The site on CtsR, a transcriptional regulator from Staphylococcus, posed a problem of mixed chemistry. Valine and tyrosine offered nonpolar surface, but they lay among serine, glutamine and charged side chains. A binder had to cover the greasy parts without leaving their polar neighbours short of partners.

The target sequence: MHNMSDIIEQYIKKLFEDTDEDAVEIQRAHVAQRFDCVPSQLNYVIKTRFTNKHGYEIESKRGGGGYIRITKIENKDETGYINHLLQIIGPSISQQQAYYIIDGLLEKSYITEREAKMINAVIDRETLKMDIVARDIIRANILKRLLPIINYY

The starting design, a helical minibinder of 78 residues: GMAEPRLLLREFQRILEDNELSEREISALLEYKYNLLMGFYDRNVEDMSDDDLRQFREIMDALFLLFREAMAEARRRQ

Folding the sequences together gives this model.
């Protein structure tokens, strides 16, 4: 945790830890002053580290100094978060899309780094040596069997 | 895969090194390069590997670091 983008990310995650609510509002001017950063850097962090695939919903508001509202989709309902991920996966999923989901699970501490590496190895294209259509379908099926387990064990 | 982002970063650095820009000019240059870099991200994010994302993040971190250093230098000249 050594660069400004990581510091801003940690600050935002800390705001969630300090509240029982599933949403936080961030004033752009306050963050800029607190961290001596520009709005573009905050926008970068939000757009790349607080995405729908990571279980967040972003609302931006113009005027009055501007704010960004970040909502955890599943902060109070872990079963709902897993069901949301299952809908995103659908009947097939690419390797890159699967990696985003696994990274989000790791970031939210649903799985350990060791578990993430194990899952990624299982769903990797080098493991699933078949045509790309069949591979993406099987990859989706694997994840659909794993995600419910994360909730109960 | 990161040739375009690295070129954009290198161009940003060269312009900062070759010129004595004002704070306003440095900020405008940052916004211009930021928009081009985020355009690349938006076009490519679904196909970027974990390593591509890590490299892109490193490039963005370098962009913002160069910006801060340039702004501090410009403020000292004033």
């Amino acid at each position: 945790m050594h660069n400004m983008s990581d510091i801003i990310e940690q600050y935002i995650k800390k705001l969630f830890e300090d509240t029982d609510e599933d949403a936080v509002e961030i004033q752009r001017a306050h963050v800029a002053q607190r961290f001596d950063c520009v709005p573009s850097q905050l926008n970068y962090v939000i757009k790349t580290r607080f995405t729908n695939k990571h279980g967040y919903e972003i609302e931006s508001k113009r005027g009055g100094g501007g704010y960004i509202r970040i909502t955890k989709i599943e902060n109070k309902d872990e079963t709902g978060y897993i069901n949301h991920l299952l809908q995103i996966i659908g009947p097939s999923i690419s390797q890159q899309q699967a990696y985003y989901i696994i990274d989000g699970l790791l970031e939210k501490s649903y799985i350990t780094e060791r578990e993430a590496k194990m899952i990624n190895a299982v769903i990797d294209r080098e493991t699933l040596k078949m045509d790309i259509v069949a591979r993406d379908i099987i990859r989706a099926n694997i994840l659909k069997r794993l995600l419910p387990i994360i909730n109960y064990y | 895969g990161m040739a375009e982002p690295r070129l954009l970063l290198r161009e940003f650095q060269r312009i900062l090194e070759d010129n004595e820009l004002s704070e306003r000019e440095i900020s405008a240059l940052l916004e211009y390069k930021y928009n081009l870099l985020m355009g690349f991200y938006d076009r490519n994010v679904e196909d970027m590997s974990d390593d591509d994302l890590r490299q892109f993040r490193e490039i963005m971190d370098a962009l913002f670091l160069l910006f801060r250093e340039a702004m501090a230098e410009a403020r000292r000249r004033q």

All structures and outcomes here were predicted by computer, and none was tested experimentally. Each round edited the best design so far and was compared with it.

## Round 1: L30→H

L30→H, in binder helix 2, was predicted to weaken binding greatly. Leucine had rested against target V38. The variant could not be placed reliably, so no contacts explained why histidine fared poorly in this background.

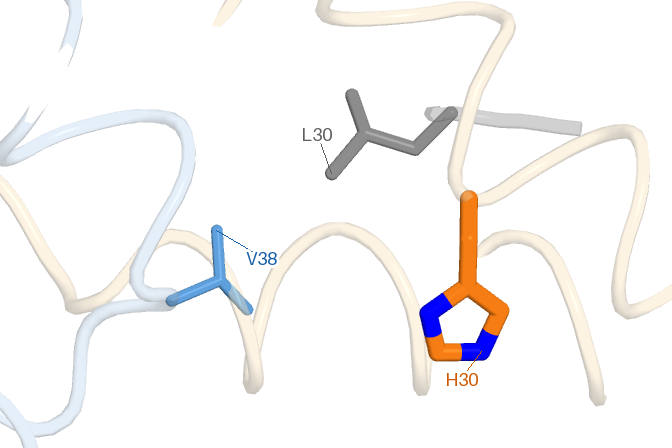
L30→H overlaid on the earlier pose beside target V38, with the old side chain gray, the new one orange and the target blue. The close-ups each come from a single predicted structure, whose polar contacts are dashed; some don't hold up in repeat predictions, and the text doesn't count them.

## Round 2: D47→Y, R68→H

D47→Y with R68→H gave a predicted gain, and both were kept. Binder position 47 made no stable contact before or after. In helix 3, position 68 traded a salt bridge with target D36 for a hydrogen bond to target Q41. Binder Y34 gained a hydrogen bond to the target's S40 backbone, while binder D61 lost one to target S5. Location made H68 the likelier cause, though neither edit was isolated.

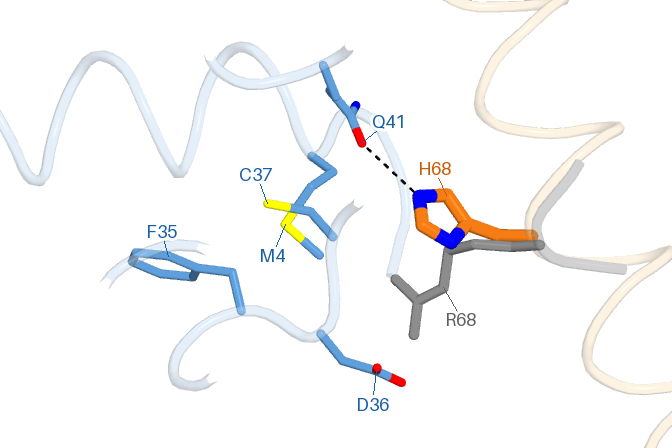
R68→H with target D36, C37 and Q41.

## Round 3: E31→A, M60→E

Together, E31→A and M60→E were predicted to be very harmful, leaving the binding mode uncertain. Binder E31 had hydrogen-bonded to target S40, and M60 had lain against target Y44. Either losing that bond or burying a charge could have been responsible.

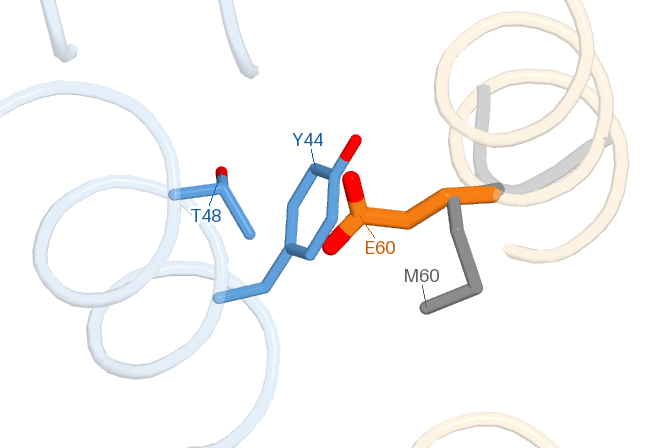
M60→E on the earlier pose, with target Y44 and T48.

## Round 4: K33→Y

K33→Y was predicted to be harmless but brought no gain, and was not kept. Neither side chain at this helix 2 position engaged the target consistently.

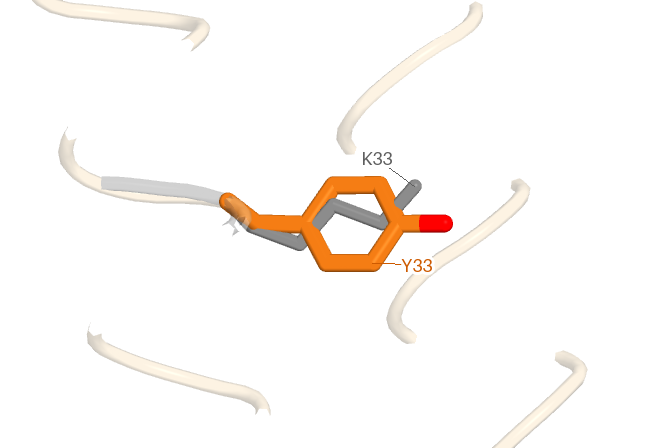
K33→Y, with no target residue nearby.

## Round 5: L30→K, E31→K, D42→G

L30→K, E31→K and D42→G produced a large predicted loss and no dependable complex. Binder L30 had grazed target V38, E31 had bonded to target S40, and D42 had formed a salt bridge with target K47. Removing two acids and adding two lysines probably spoiled the polar fit of helix 2.

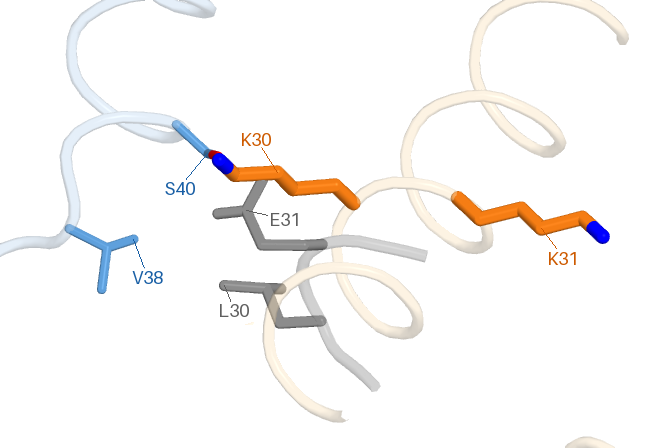
E31→K and L30→K on the earlier pose, with target V38 and S40.

## Round 6: F67→N

F67→N was predicted to improve binding and was carried forward. Phenylalanine in helix 3 had packed against target V38, which asparagine only brushed. Binder L30 now settled against that valine, suggesting that removing one contact let a neighbour fit better.

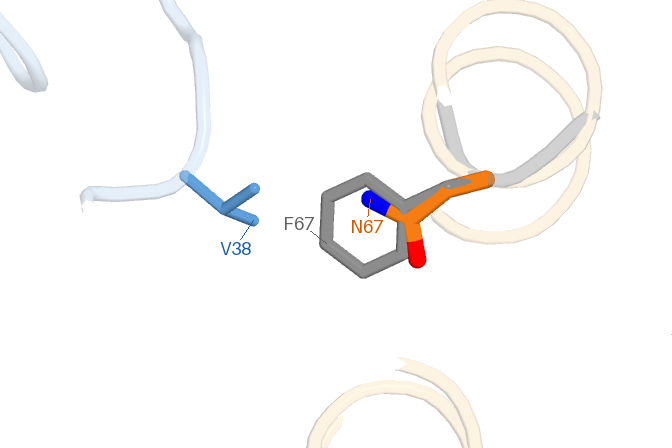
F67→N beside target V38.

## Round 7: E31→R, R57→L, R75→P

E31→R, R57→L and R75→P were predicted to impair binding severely, and the binder's placement became doubtful. Removing R57 might have eased repulsion from target R49. However, the edits also replaced the acid bonded to target S40 and the arginine paired with target D36, and proline tends to break helices.

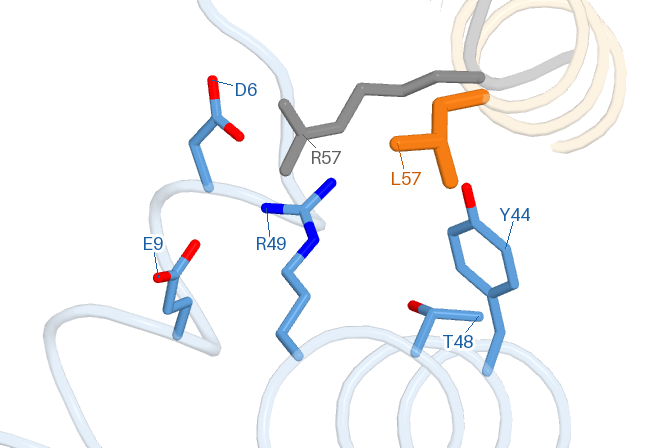
R57→L on the earlier pose, with target Y44, T48 and R49.

## Round 8: D42→Y, F64→N

D42→Y with F64→N meant a large predicted loss, without a trustworthy pose. Binder D42 had paired with target K47, and the F64 ring had spanned target V38, S40, Q41 and Y44. Tyrosine lacks the charge for the first role, and asparagine was probably too small and polar for the second.

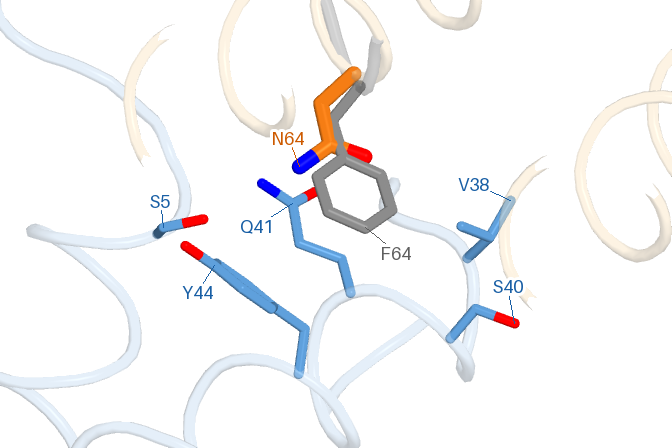
F64→N on the earlier pose, with target V38, S40, Q41 and Y44.

## Round 9: D18→E, Y32→F

D18→E and Y32→F left predicted binding about the same and were not retained. These conservative edits, in helices 1 and 2, had no lasting target contact before or after.

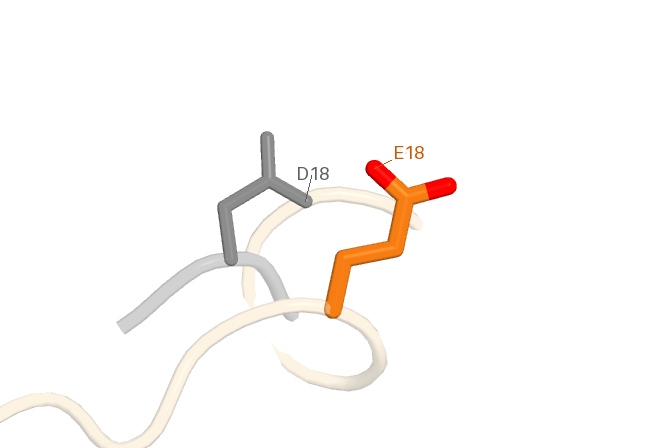
D18→E, with no target residue nearby.

## Round 10: L30→H

L30→H was predicted to strengthen binding this time, and it joined the best design so far. Histidine kept the packing against target V38 and added a hydrogen bond to target S40, as a polar ring can. Binder H68 also gained a hydrogen bond to target D36.

The same edit had been a large predicted loss in round 1. Only binder positions 47, 67 and 68 had changed since, so its value depended on at least one of them.

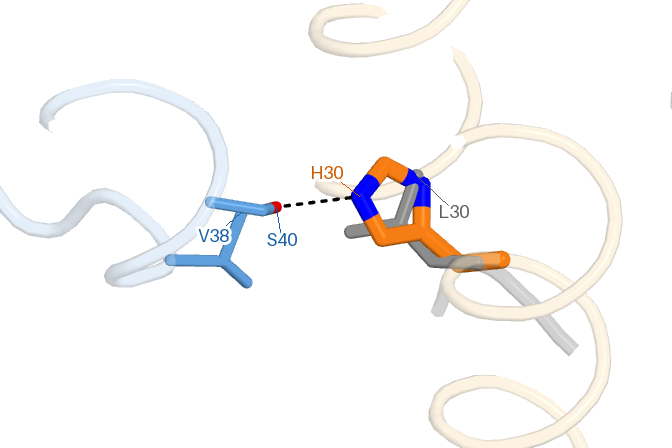
L30→H with target V38 and S40.

## Round 11: Y34→W, M38→Q

Y34→W and M38→Q were predicted to be very harmful, and no convincing complex emerged. Binder Y34 had packed against target S40 and Y44 and bonded to the S40 backbone, while M38 had covered target Y44 and K47. Tryptophan's bulk and missing hydroxyl, or glutamine's polarity, may have disturbed this patch.

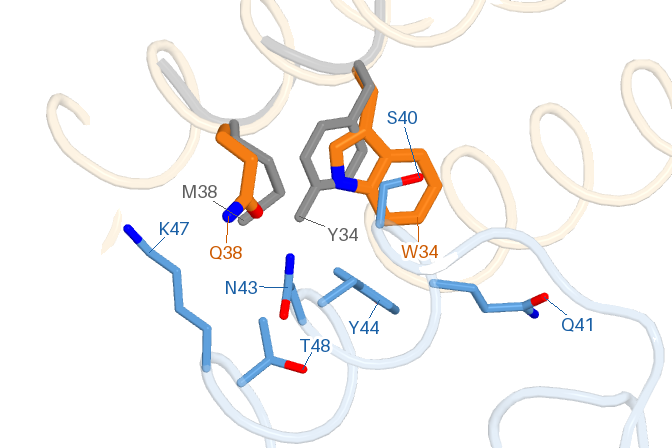
Y34→W and M38→Q on the earlier pose, with target S40, Y44 and K47.

## Round 12: M38→W

M38→W was predicted to weaken binding. Tryptophan retained contact with target Y44 and K47 and also reached T48. Yet binder Y34 lost its backbone hydrogen bond and binder D42 its salt bridge, suggesting that the larger ring gained surface at its neighbours' expense.

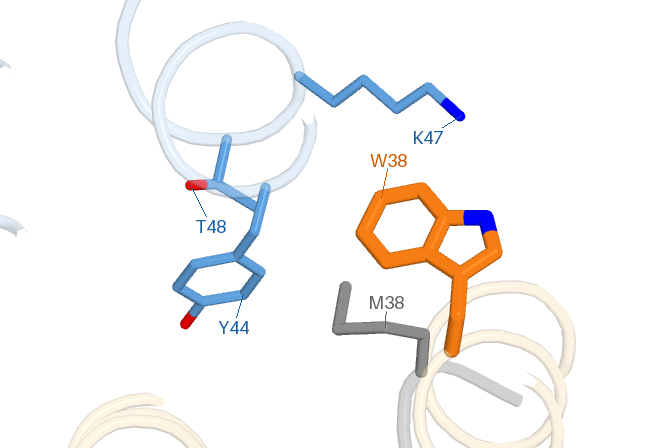
M38→W with target Y44, K47 and T48.

## Round 13: D42→E, F64→Y, H68→W

D42→E, F64→Y and H68→W brought a large predicted loss. Binder E42 preserved the salt bridge, and Y64 added hydrogen bonds to target S40 and Q41 but no longer packed against S40. Binder W68 merely skimmed target D36, where histidine had formed a hydrogen bond, and binder D61 lost its packing against target N3. The new bonds may not have repaid these losses and the cost of burying a hydroxyl.

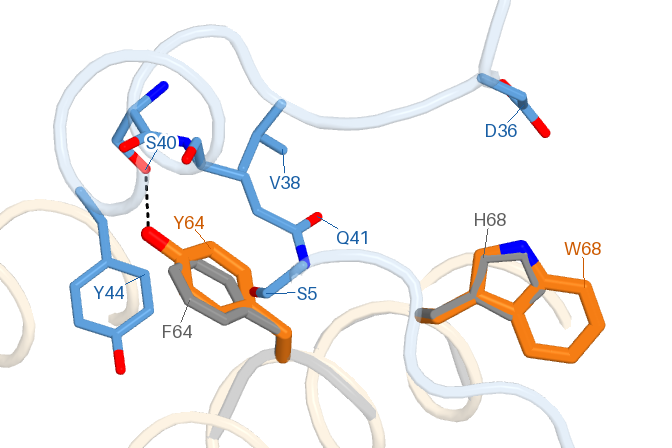
F64→Y and H68→W with target D36, V38, S40, Q41 and Y44.

## Round 14: F56→I, D61→E

F56→I and D61→E, both in helix 3, were predicted to impair binding greatly, leaving the pose unresolved. Binder F56 had lightly touched target Y44, while D61 had packed against and hydrogen-bonded to target N3. A longer acid might have misplaced that bond, or isoleucine might have unsettled the helix.

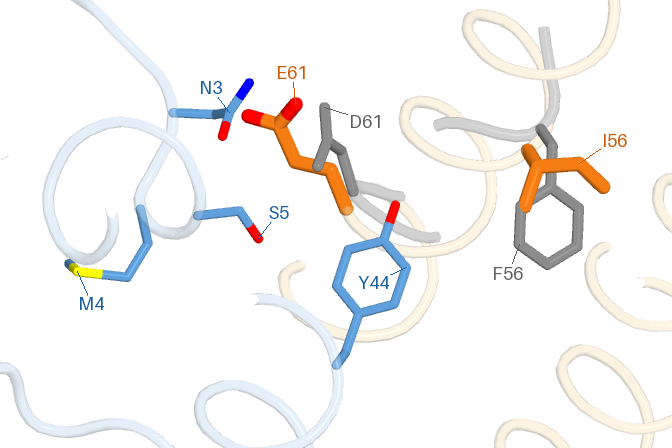
D61→E and F56→I on the earlier pose, with target N3, S5 and Y44.

## Round 15: L63→F, N67→H, H68→Y

L63→F, N67→H and H68→Y were predicted to be helpful, and all were kept. Binder position 63 still had no steady partner on the target, but H67 packed against target V38. Binder Y68 exchanged the bond to target D36 for packing against target C37 and V38, plus hydrogen bonds to Q41 and the V38 backbone. Binder D61 lost its packing against target N3. Polar rings seemed to suit this loop, though no edit could be credited alone.

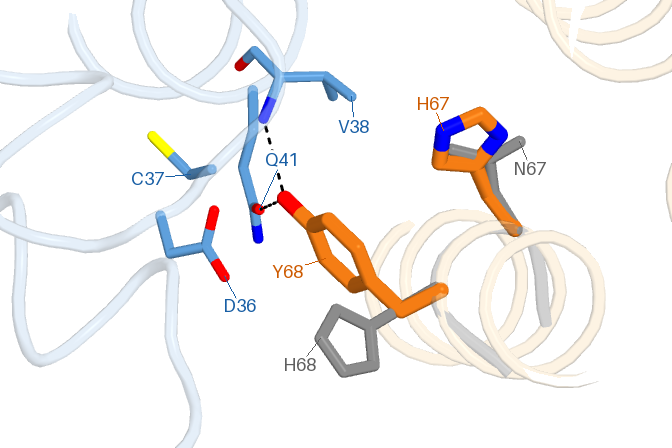
H68→Y and N67→H with target D36, C37, V38 and Q41.

## Round 16: M38→V, D42→S, F64→Y

With M38→V, D42→S and F64→Y came a large predicted loss and no reliable placement. Valine shortened the side chain covering target Y44 and K47, serine removed the charge paired with K47, and tyrosine added a hydroxyl to the ring lying against target S40 and Q41. Any of these could have contributed.

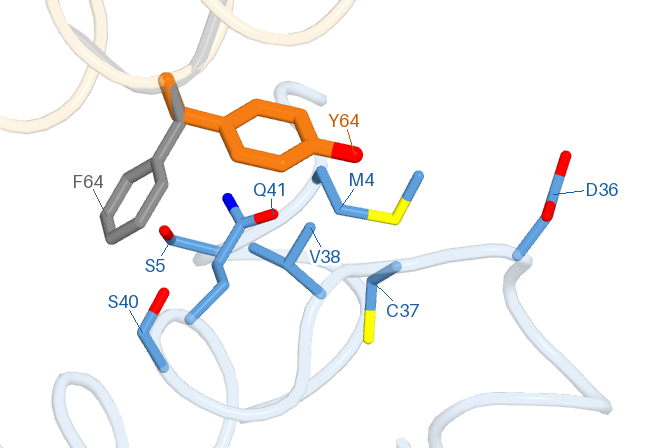
F64→Y on the earlier pose, with target V38, S40 and Q41.

## Round 17: E46→T, F64→T

E46→T and F64→T were predicted to weaken binding sharply, and the complex became uncertain. Binder E46 had only just reached target N141 and K144, so losing the broad packing of binder F64 was the more plausible cause.

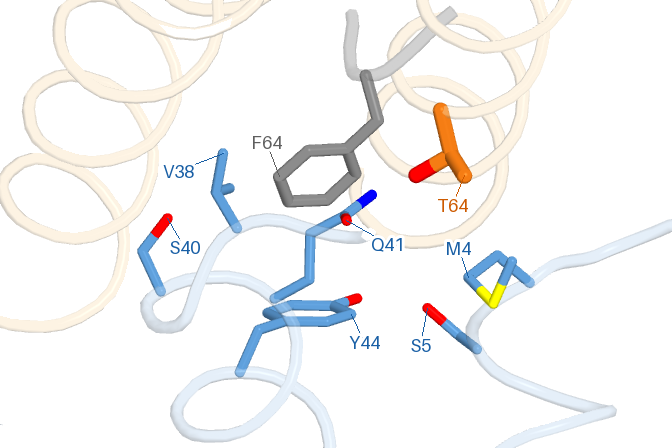
F64→T with target V38, S40, Q41 and Y44.

## What the predictions favored

The best design came from round 15 and carried L30→H, D47→Y, L63→F, F67→H and R68→Y. It showed a large predicted gain over the start, with a confidently modelled interface.

Its sequence: GMAEPRLLLREFQRILEDNELSEREISALHEYKYNLLMGFYDRNVEYMSDDDLRQFREIMDAFFLLHYEAMAEARRRQ

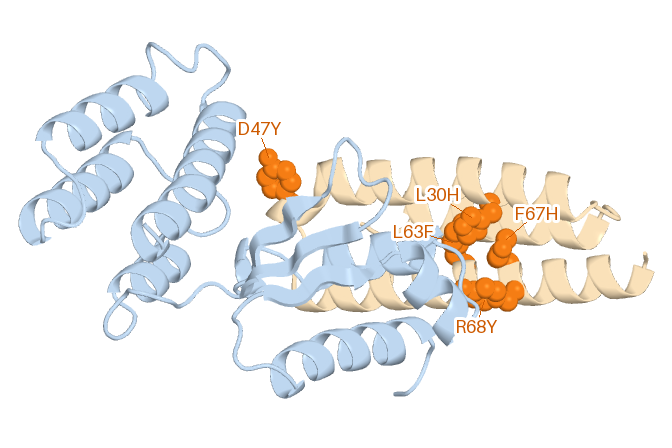
The final complex, with the target pale blue, the binder pale orange and side chains that differ from the start as orange spheres.

The predictions favored a largely nonpolar centre, with binder Y34, M38, M60 and F64 around target Y44, and binder Y41 against target T48. Flexible methionine was preferred to tryptophan at position 38. Every variant replacing F64 fared far worse, although each carried other edits too.

Around that centre, they favored retaining the short acids D42 and D61, facing target K47 and N3. Binder E31 was absent from the final contacts, but its replacements, never tried alone, all accompanied large predicted losses. Near target V38, S40 and Q41, the preference was for polar rings: histidine at binder positions 30 and 67, and tyrosine at 68, with H30 depending on its background.

The predictions argued against combinations that shrank the central side chains or made them more polar, and against extra bulk that cost existing hydrogen bonds or salt bridges.